# Designing a nanobody against a YkuD domain-containing protein

How can a binder grip a surface where oily and aromatic side chains lie among charges of both signs? This site on a YkuD domain-containing protein poses that problem: covering its nonpolar patches also strips water from polar groups, which then need new partners.

Target sequence: MVLVSLAAASICFLGSCYPALVGNATPAGTFSLSPQRTLEPGYGGDVLVFHEDRQNLWAIHRVYTRNASEHRIDRLNDQRTEQRRSVTRGCINVMPEVYRKLVDCCSNDVLVIH

Starting nanobody: QLQLVESGGGLVQAGGSLRLSCTASGSADAMGWFRQGPGKEREFVAYIDLRDGSTYYADSVKGRFTISRDNAKNTLYLQMNSLKSEDTAVYYCAAEWNPGYAIARVWGKGTRVTVSS

Folding the sequences together gives this model.
């Protein structure tokens, strides 16, 4: 089970918790994670999709840094939760080493976002 | 809304070649090709980063397929050489961009490629 707290801007799995970037449109609920290949290189080649509609994928992915004005790595390193909320609008960003751990254990696991 | 129109599919003998085209009605950050064989899941084939031109290929097609783009025609190409029976699939053009809240992706309708022995 993978747990995301929108209020804490955090992701927890295998007994550990890590900072995450979340946003105002990140949906709460229970989802299934599904790995999908991506084309846009800023995502690192793959993402863990948890929700999709006709044209959009909501996913957990490696921190997106191709827009440097967003300072997303700095925000992930910030202990203040307000610096990690309202960043992505919808997707969930994590540090690349956290993403690798998540894929290794949990790529098809249940995701709960609260 | 961005639209993608593929063409160039058909029947070809093993060892032969085909060139697929995909014309886009607008801009994206990356474009690429996926394929779906009979009874299989859709799988990645190749992409091109539209900002810097870098390319990436699935291992199963490296050395045989080449992705390229004509910016003037807003058209993506997939040159498929040394075709094998396992390359038989519907080939889908895809485009992706970041609207800020999600990963935006659009698919073409697909073009069928059949490789006969």
């Amino acid at each position: 089970m993978v747990l995301v707290s929108l209020a804490a801007a955090s992701i927890c799995f295998l007994g550990s918790c890590y900072p995450a970037l979340v946003g105002n449109a990140t949906p709460a609920g229970t989802f299934s994670l599904s790995p999908q290949r991506t084309l846009e290189p800023g995502y690192g080649g793959d993402v863990l999709v948890f929700h999709e509609d006709r044209q959009n994928l909501w996913a957990i992915h490696r921190v997106y840094t191709r827009n440097a004005s967003e300072h997303r790595i700095d925000r992930l390193n910030d202990q203040r939760t307000e610096q990690r909320r309202s960043v992505t609008r919808g997707c969930i960003n994590v540090m690349p080493e956290v993403y690798r751990k998540l894929v290794d254990c949990c790529s098809n696991d249940v995701l709960v976002i609260h | 809304q961005l639209q993608l129109v593929e063409s160039g599919g058909g029947l070809v003998q093993a060892g032969g070649s085909l060139r697929l085209s995909c014309t886009a009605s607008g801009s994206a950050d990356a474009m690429g090709w996926f394929r779906q064989g009979p009874g299989k899941e859709r799988e990645f084939v190749a992409y091109i980063d539209l900002r810097d031109g870098s390319t990436y290929y699935a291992d199963s097609v490296k050395g045989r397929f080449t992705i390229s783009r004509d910016n003037a025609k807003n058209t993506l190409y997939l040159q498929m050489n040394s075709l094998k029976s396992e390359d038989t699939a519907v080939y889908y053009c895809a485009a992706e961009w970041n609207p800020g809240y999600a990963i935006a992706r659009v698919w073409g309708k697909g073009t069928r490629v059949t490789v006969s022995s």

All structures and binding outcomes here are predictions, untested by experiment. Numbering runs sequentially along each chain, without an antibody scheme, and residues belong to the binder unless assigned to the target.

Initially, the nanobody's body rests against target Arg37 and Leu39 to Pro41, while its long loop reaches toward target Trp58 and Cys91. Each mutant is compared with the parent sequence, the best design so far, and its mutations are kept only if it does better.

## A30L

Q: True or false: with A30L, the nanobody is predicted to bind less well than the parent sequence.

A: False; predicted binding improves, and this mutant becomes the parent sequence. Leu30 lies against target Leu39 and Glu40, as alanine does, but probably covers them more fully. Asp29 also loses its close approach to target Glu40, perhaps easing repulsion, and Asp52 gains a salt bridge to target Arg66.

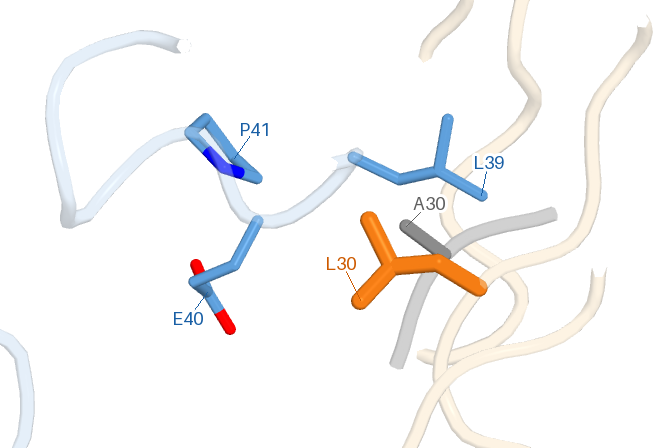
A30L, with the old side chain gray, the new one orange, and target Leu39, Glu40 and Pro41 blue. The close-ups each come from a single predicted structure, whose polar contacts are dashed; only those that persist from model to model count as bonds in the text.

## E96V

Q: Would you expect E96V to help the binder engage the target?

A: No, it should hinder engagement severely. Glu96 rests on target Thr38 and Leu39 and hydrogen-bonds to the target backbone at Leu39 and Glu40. Valine's side chain cannot make those bonds, which may explain why no reliable binding pose emerges.

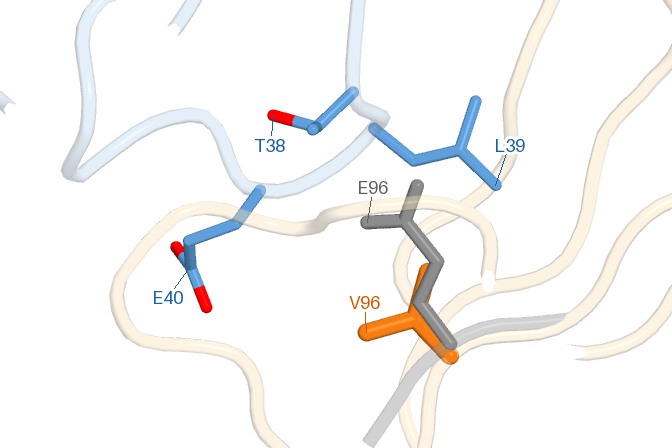
E96V laid onto the parent's pose, beside target Thr38, Leu39 and Glu40.

## Y47A/D49V/P99M/A102L

Q: Does Y47A/D49V/P99M/A102L compromise recognition of the target?

A: No, predicted recognition improves greatly, and all four mutations enter the parent sequence. Leu102 keeps alanine's contacts with target Asn56 and Trp58 and extends to target Arg89 and Gly90. Met99 reaches target Glu40 and Tyr64, whereas proline only grazes target Asn56. Nearby, Tyr101 gains a hydrogen bond to target Glu70, and the Gly100 backbone one to target Arg72.

Ala47 gives up contact with target Pro41, and Val49 forfeits a salt bridge to target Arg66. A snugger loop plausibly outweighs these losses, although this mutant alone cannot apportion the credit.

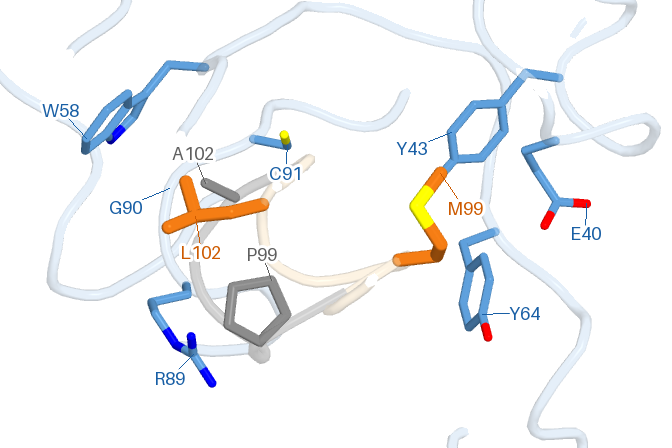
A102L and P99M among target Glu40, Trp58, Tyr64 and Arg89.

## L102G

Q: Does L102G strengthen binding?

A: No, predicted binding becomes far weaker. Leucine spans target Asn56, Trp58, Arg89 and Gly90, while glycine merely brushes target Cys91. Removing the side chain probably leaves a gap and loosens the loop.

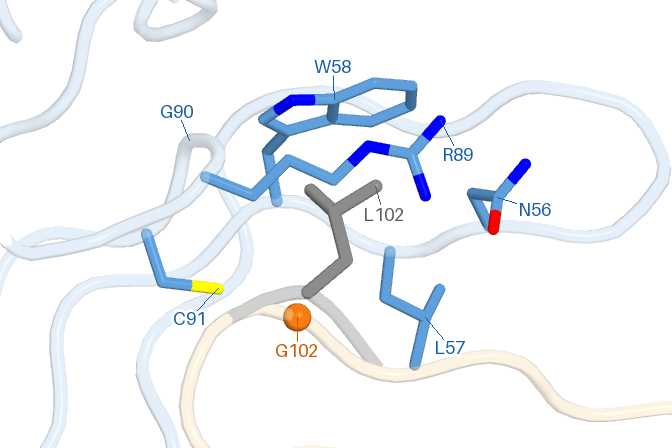
L102G beside target Asn56, Trp58, Arg89 and Cys91.

## Y101L

Q: Say whether Y101L hurts or helps binding.

A: It hurts, according to the prediction. Leu101 preserves the packing against target Thr88 and Arg89 and the backbone bonds to target Arg89, Gly90 and Cys91. The likely cost is the loss of tyrosine's packing and hydrogen bond with target Glu70.

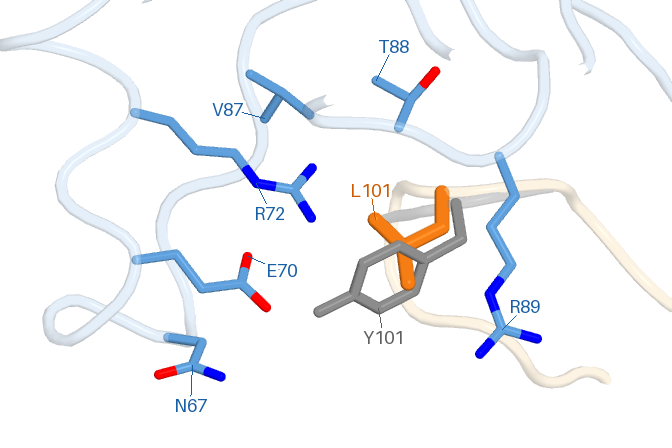
Y101L near target Glu70, Thr88 and Arg89.

## L102A

Q: What happens to binding in the L102A mutant?

A: It likely drops sharply. Alanine still meets target Asn56 and Trp58 but falls short of target Arg89 and Gly90. This reversal isolates one of the four mutations adopted together, suggesting that leucine's reach matters greatly in the parent sequence.

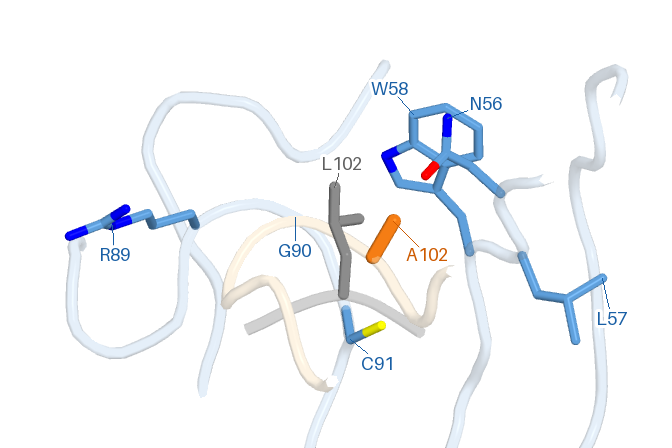
L102A with target Asn56, Trp58, Arg89 and Gly90.

## E96Q/N98E/G100T/L102P

Q: True or false: with E96Q/N98E/G100T/L102P, predicted binding falls below that of the parent sequence.

A: True, it is predicted to fall far below. Gln96 retains the bond to target Leu39, but Glu98 brings like charge near target Glu40, Thr100 lacks the backbone bond to target Arg72, and Pro102 misses target Arg89 and Gly90. Any of these changes could contribute.

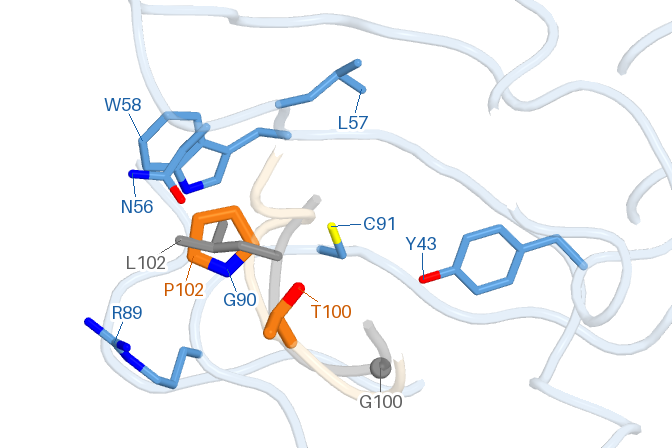
L102P and G100T near target Tyr43, Trp58 and Arg89.

## L30A/M99N/G100D/L102A

Q: Would you expect L30A/M99N/G100D/L102A to help engagement?

A: No, it should be a major hindrance. Ala30 keeps leucine's partners, while Asn99 trades methionine's packing for hydrogen bonds to target Asn56 and Arg89. Asp100 loses the bond to target Arg72, and Ala102 rests only on target Trp58. L102A is damaging alone and might account for much of the decline.

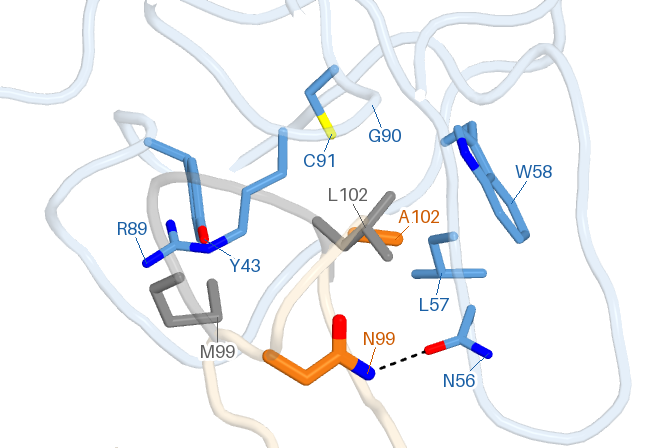
L102A and M99N beside target Asn56, Trp58 and Arg89.

## M31F/M99W/L102D/I103V

Q: Does M31F/M99W/L102D/I103V compromise recognition?

A: Yes, modelled recognition suffers badly. Asp102 bonds to the target backbone from Arg89 to Cys91 but leaves target Asn56 and Trp58. Val103 keeps only target Leu57 among isoleucine's partners, Trp99 turns to target Arg89, and position 31 stays peripheral. The new polar bonds apparently cannot repay the lost packing.

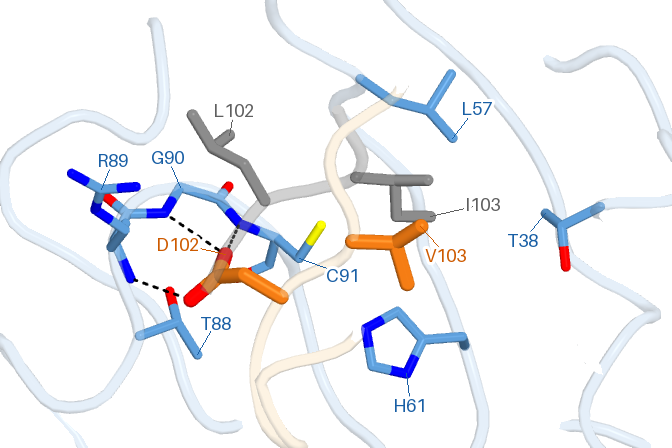
L102D and I103V among target Leu57, Arg89 and Cys91.

## Y101T

Q: Does Y101T strengthen binding to the target?

A: No, computed binding is much weaker. Like leucine here, threonine keeps the backbone bonds and loses target Glu70. In addition, Trp97, Met99 and Leu102 lose packing against target Gln55, Glu40 and Arg89, respectively. A short, branched side chain may support the surrounding loop less well.

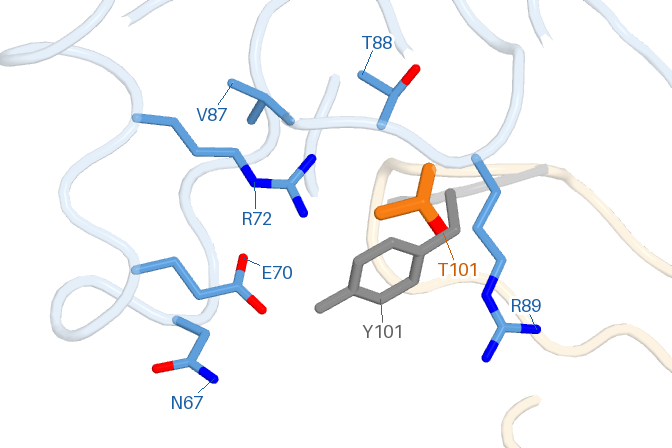
Y101T beside target Glu70, Thr88 and Arg89.

## V49D/M99G/G100D/R105I

Q: Say whether V49D/M99G/G100D/R105I helps or hurts binding.

A: It is predicted to hurt greatly, and no convincing complex forms. Gly99 removes methionine's packing surface, and isoleucine cannot reproduce Arg105's side-chain bonds to target Gln36 and the backbone of target Arg37. Both are plausible causes, but the new aspartates may contribute too.

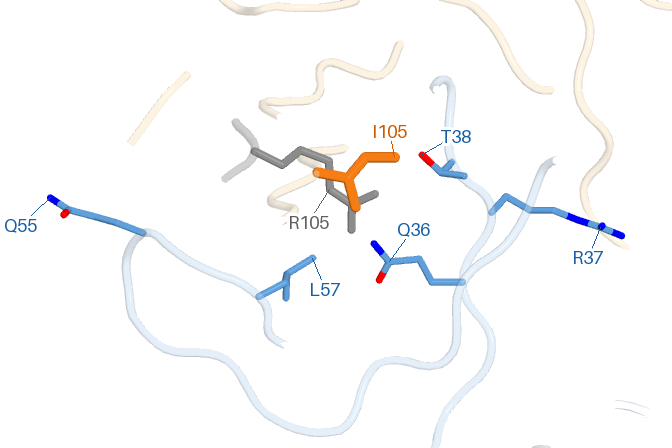
R105I near target Gln36, Arg37 and Gln55.

## I103M

Q: What happens to binding with I103M?

A: It likely falls steeply. Ile103 nestles among target Thr38, Val47, Leu57 and Cys91. Methionine keeps the backbone bond to target Leu57 but exchanges target Thr38 and Cys91 for Tyr43, and the binder's Tyr101 loses its backbone bond to target Arg89. Both side chains are nonpolar, so shape seems decisive.

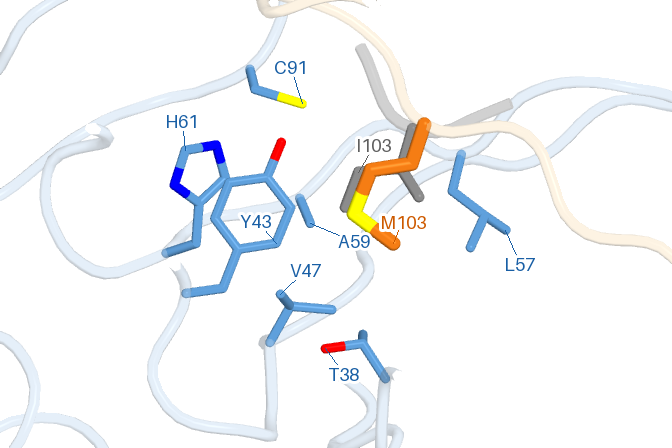
I103M among target Thr38, Tyr43, Val47, Leu57 and Cys91.

## Y56L/E96T/N98E/Y101L

Q: True or false: Y56L/E96T/N98E/Y101L is expected to bind less well than the parent sequence.

A: True, predicted binding is far poorer, and the pose shifts. Leu56 stays on target Pro41, but Thr96 loses the bond to target Leu39. Glu98 meets target Leu57, and Leu101 moves to target Tyr43, Leu57, Ala59 and Cys91. Weakening positions 96 and 101 together may let the loop slip.

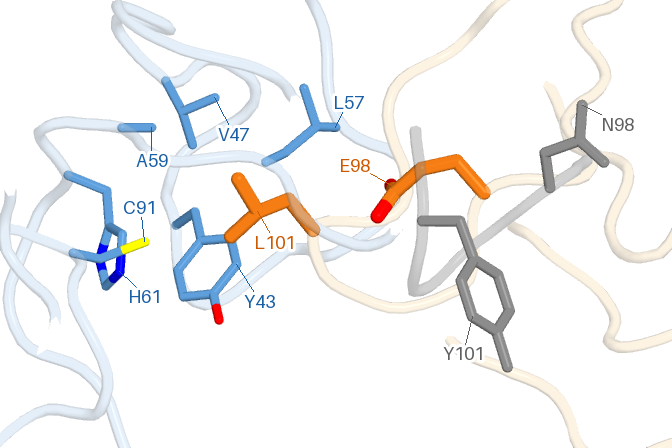
Y101L and N98E near target Tyr43, Leu57 and Ala59, with the parent laid onto the mutant's pose.

## V49T/N98R/G100S/R105Y

Q: Would you expect V49T/N98R/G100S/R105Y to aid engagement?

A: No, engagement should suffer heavily, and the binder cannot be placed with confidence. Val49 and Asn98 hardly touch the target in the parent, so suspicion falls more on replacing Arg105, with its bonds to target Gln36 and Arg37, or the flexible Gly100. Neither effect is isolated.

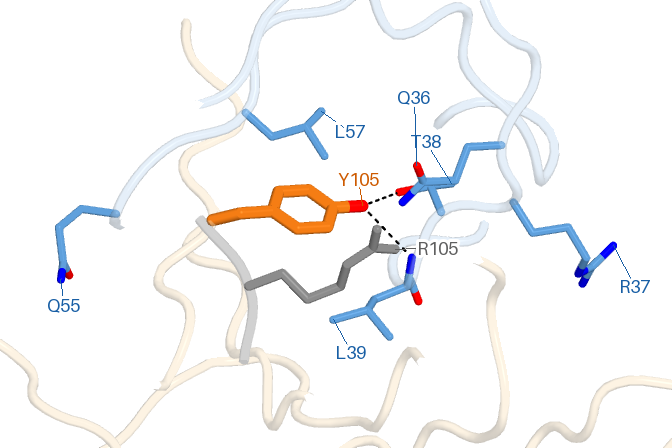
R105Y beside target Gln36, Arg37 and Gln55.

## Y101R

Q: Does Y101R compromise target recognition?

A: Yes, predicted recognition is severely compromised. Arginine might seem a natural partner for target Glu70, yet no trustworthy pose results, leaving no contacts to explain why. It lacks tyrosine's ring and could be repelled by target Arg72 and Arg89.

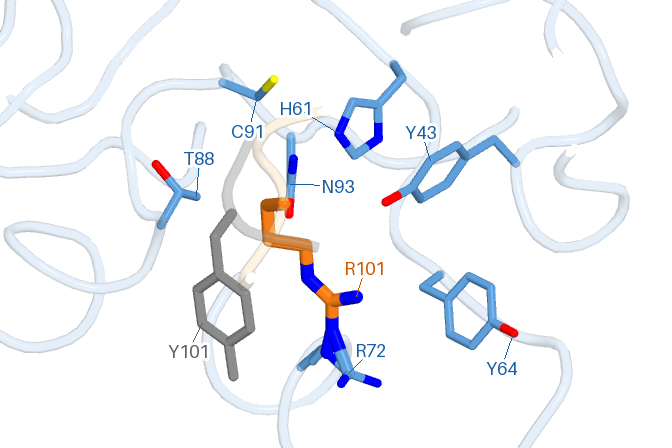
Y101R with target His61, Tyr64, Arg72 and Thr88.

## L30H/L102N/I103F/V106A

Q: Does L30H/L102N/I103F/V106A strengthen binding?

A: No, expected binding is far weaker, with no dependable pose. All four mutations replace nonpolar side chains that touch the target, including Val106 on target Gln55. Positions 102 and 103 are sensitive individually, making polar Asn102 and bulky Phe103 reasonable suspects.

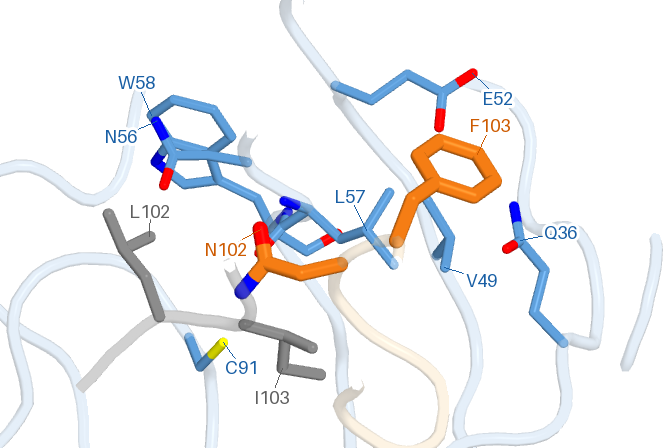
I103F and L102N laid onto the parent's pose, near target Asn56, Leu57 and Trp58.

## E96Q/G100D/L102P/R105I

Q: Say whether E96Q/G100D/L102P/R105I hurts or helps binding.

A: It hurts predicted binding severely, and no credible arrangement appears. In the parent, these positions contact target Leu39, Arg72, Trp58 and Gln36, respectively. Proline may distort the loop while isoleucine removes arginine's side-chain bonds, but the effects cannot be separated.

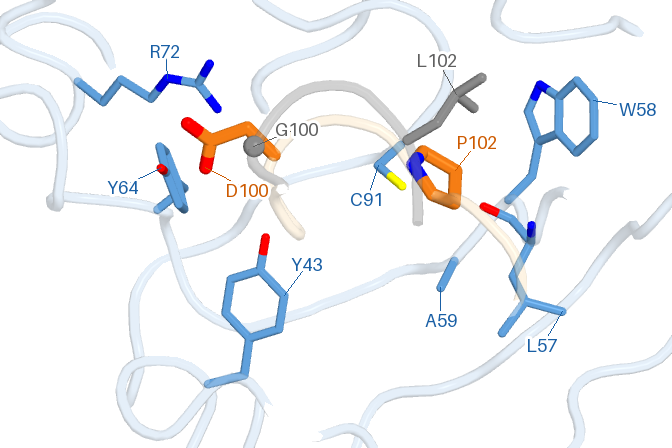
L102P and G100D laid onto the parent's pose, near target Trp58, Tyr64 and Arg72.

## The design carrying A30L/Y47A/D49V/P99M/A102L

The best design overall has a confidently modelled interface and is predicted to bind far better than the starting nanobody.

Final sequence: QLQLVESGGGLVQAGGSLRLSCTASGSADLMGWFRQGPGKEREFVAAIVLRDGSTYYADSVKGRFTISRDNAKNTLYLQMNSLKSEDTAVYYCAAEWNMGYLIARVWGKGTRVTVSS

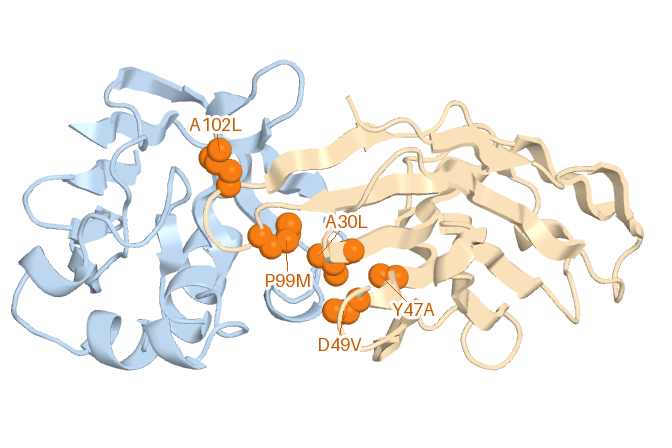
The final complex, with the target pale blue, the binder pale orange, and side chains that differ from the start as orange spheres.

## What this target wants from a binder

The predictions favor a closely fitting loop that pairs its backbone with target Gln55, Leu57 and Arg89 to Cys91. Three side chains have the clearest support. Tyr101 offers a ring and a hydroxyl that reach target Glu70. Leu102 supplies enough nonpolar bulk to bridge target Trp58 and Arg89. Ile103 fits its branched shape between target Thr38, Val47, Leu57 and Cys91.

Around this core, the predictions favor a hydrogen-bond acceptor such as Glu96 at the backbone of target Leu39, and leucine over alanine at position 30. The packing of Met99 and the hydrogen bonds of Arg105 also look worth keeping, though that evidence comes only from combined mutations.

They argue against shrinking position 102, replacing Tyr101 with a smaller or positively charged residue, putting valine at 96, or treating methionine as equivalent to isoleucine at 103. Extra hydrogen bonds appear to be a poor trade when they cost the loop its packing.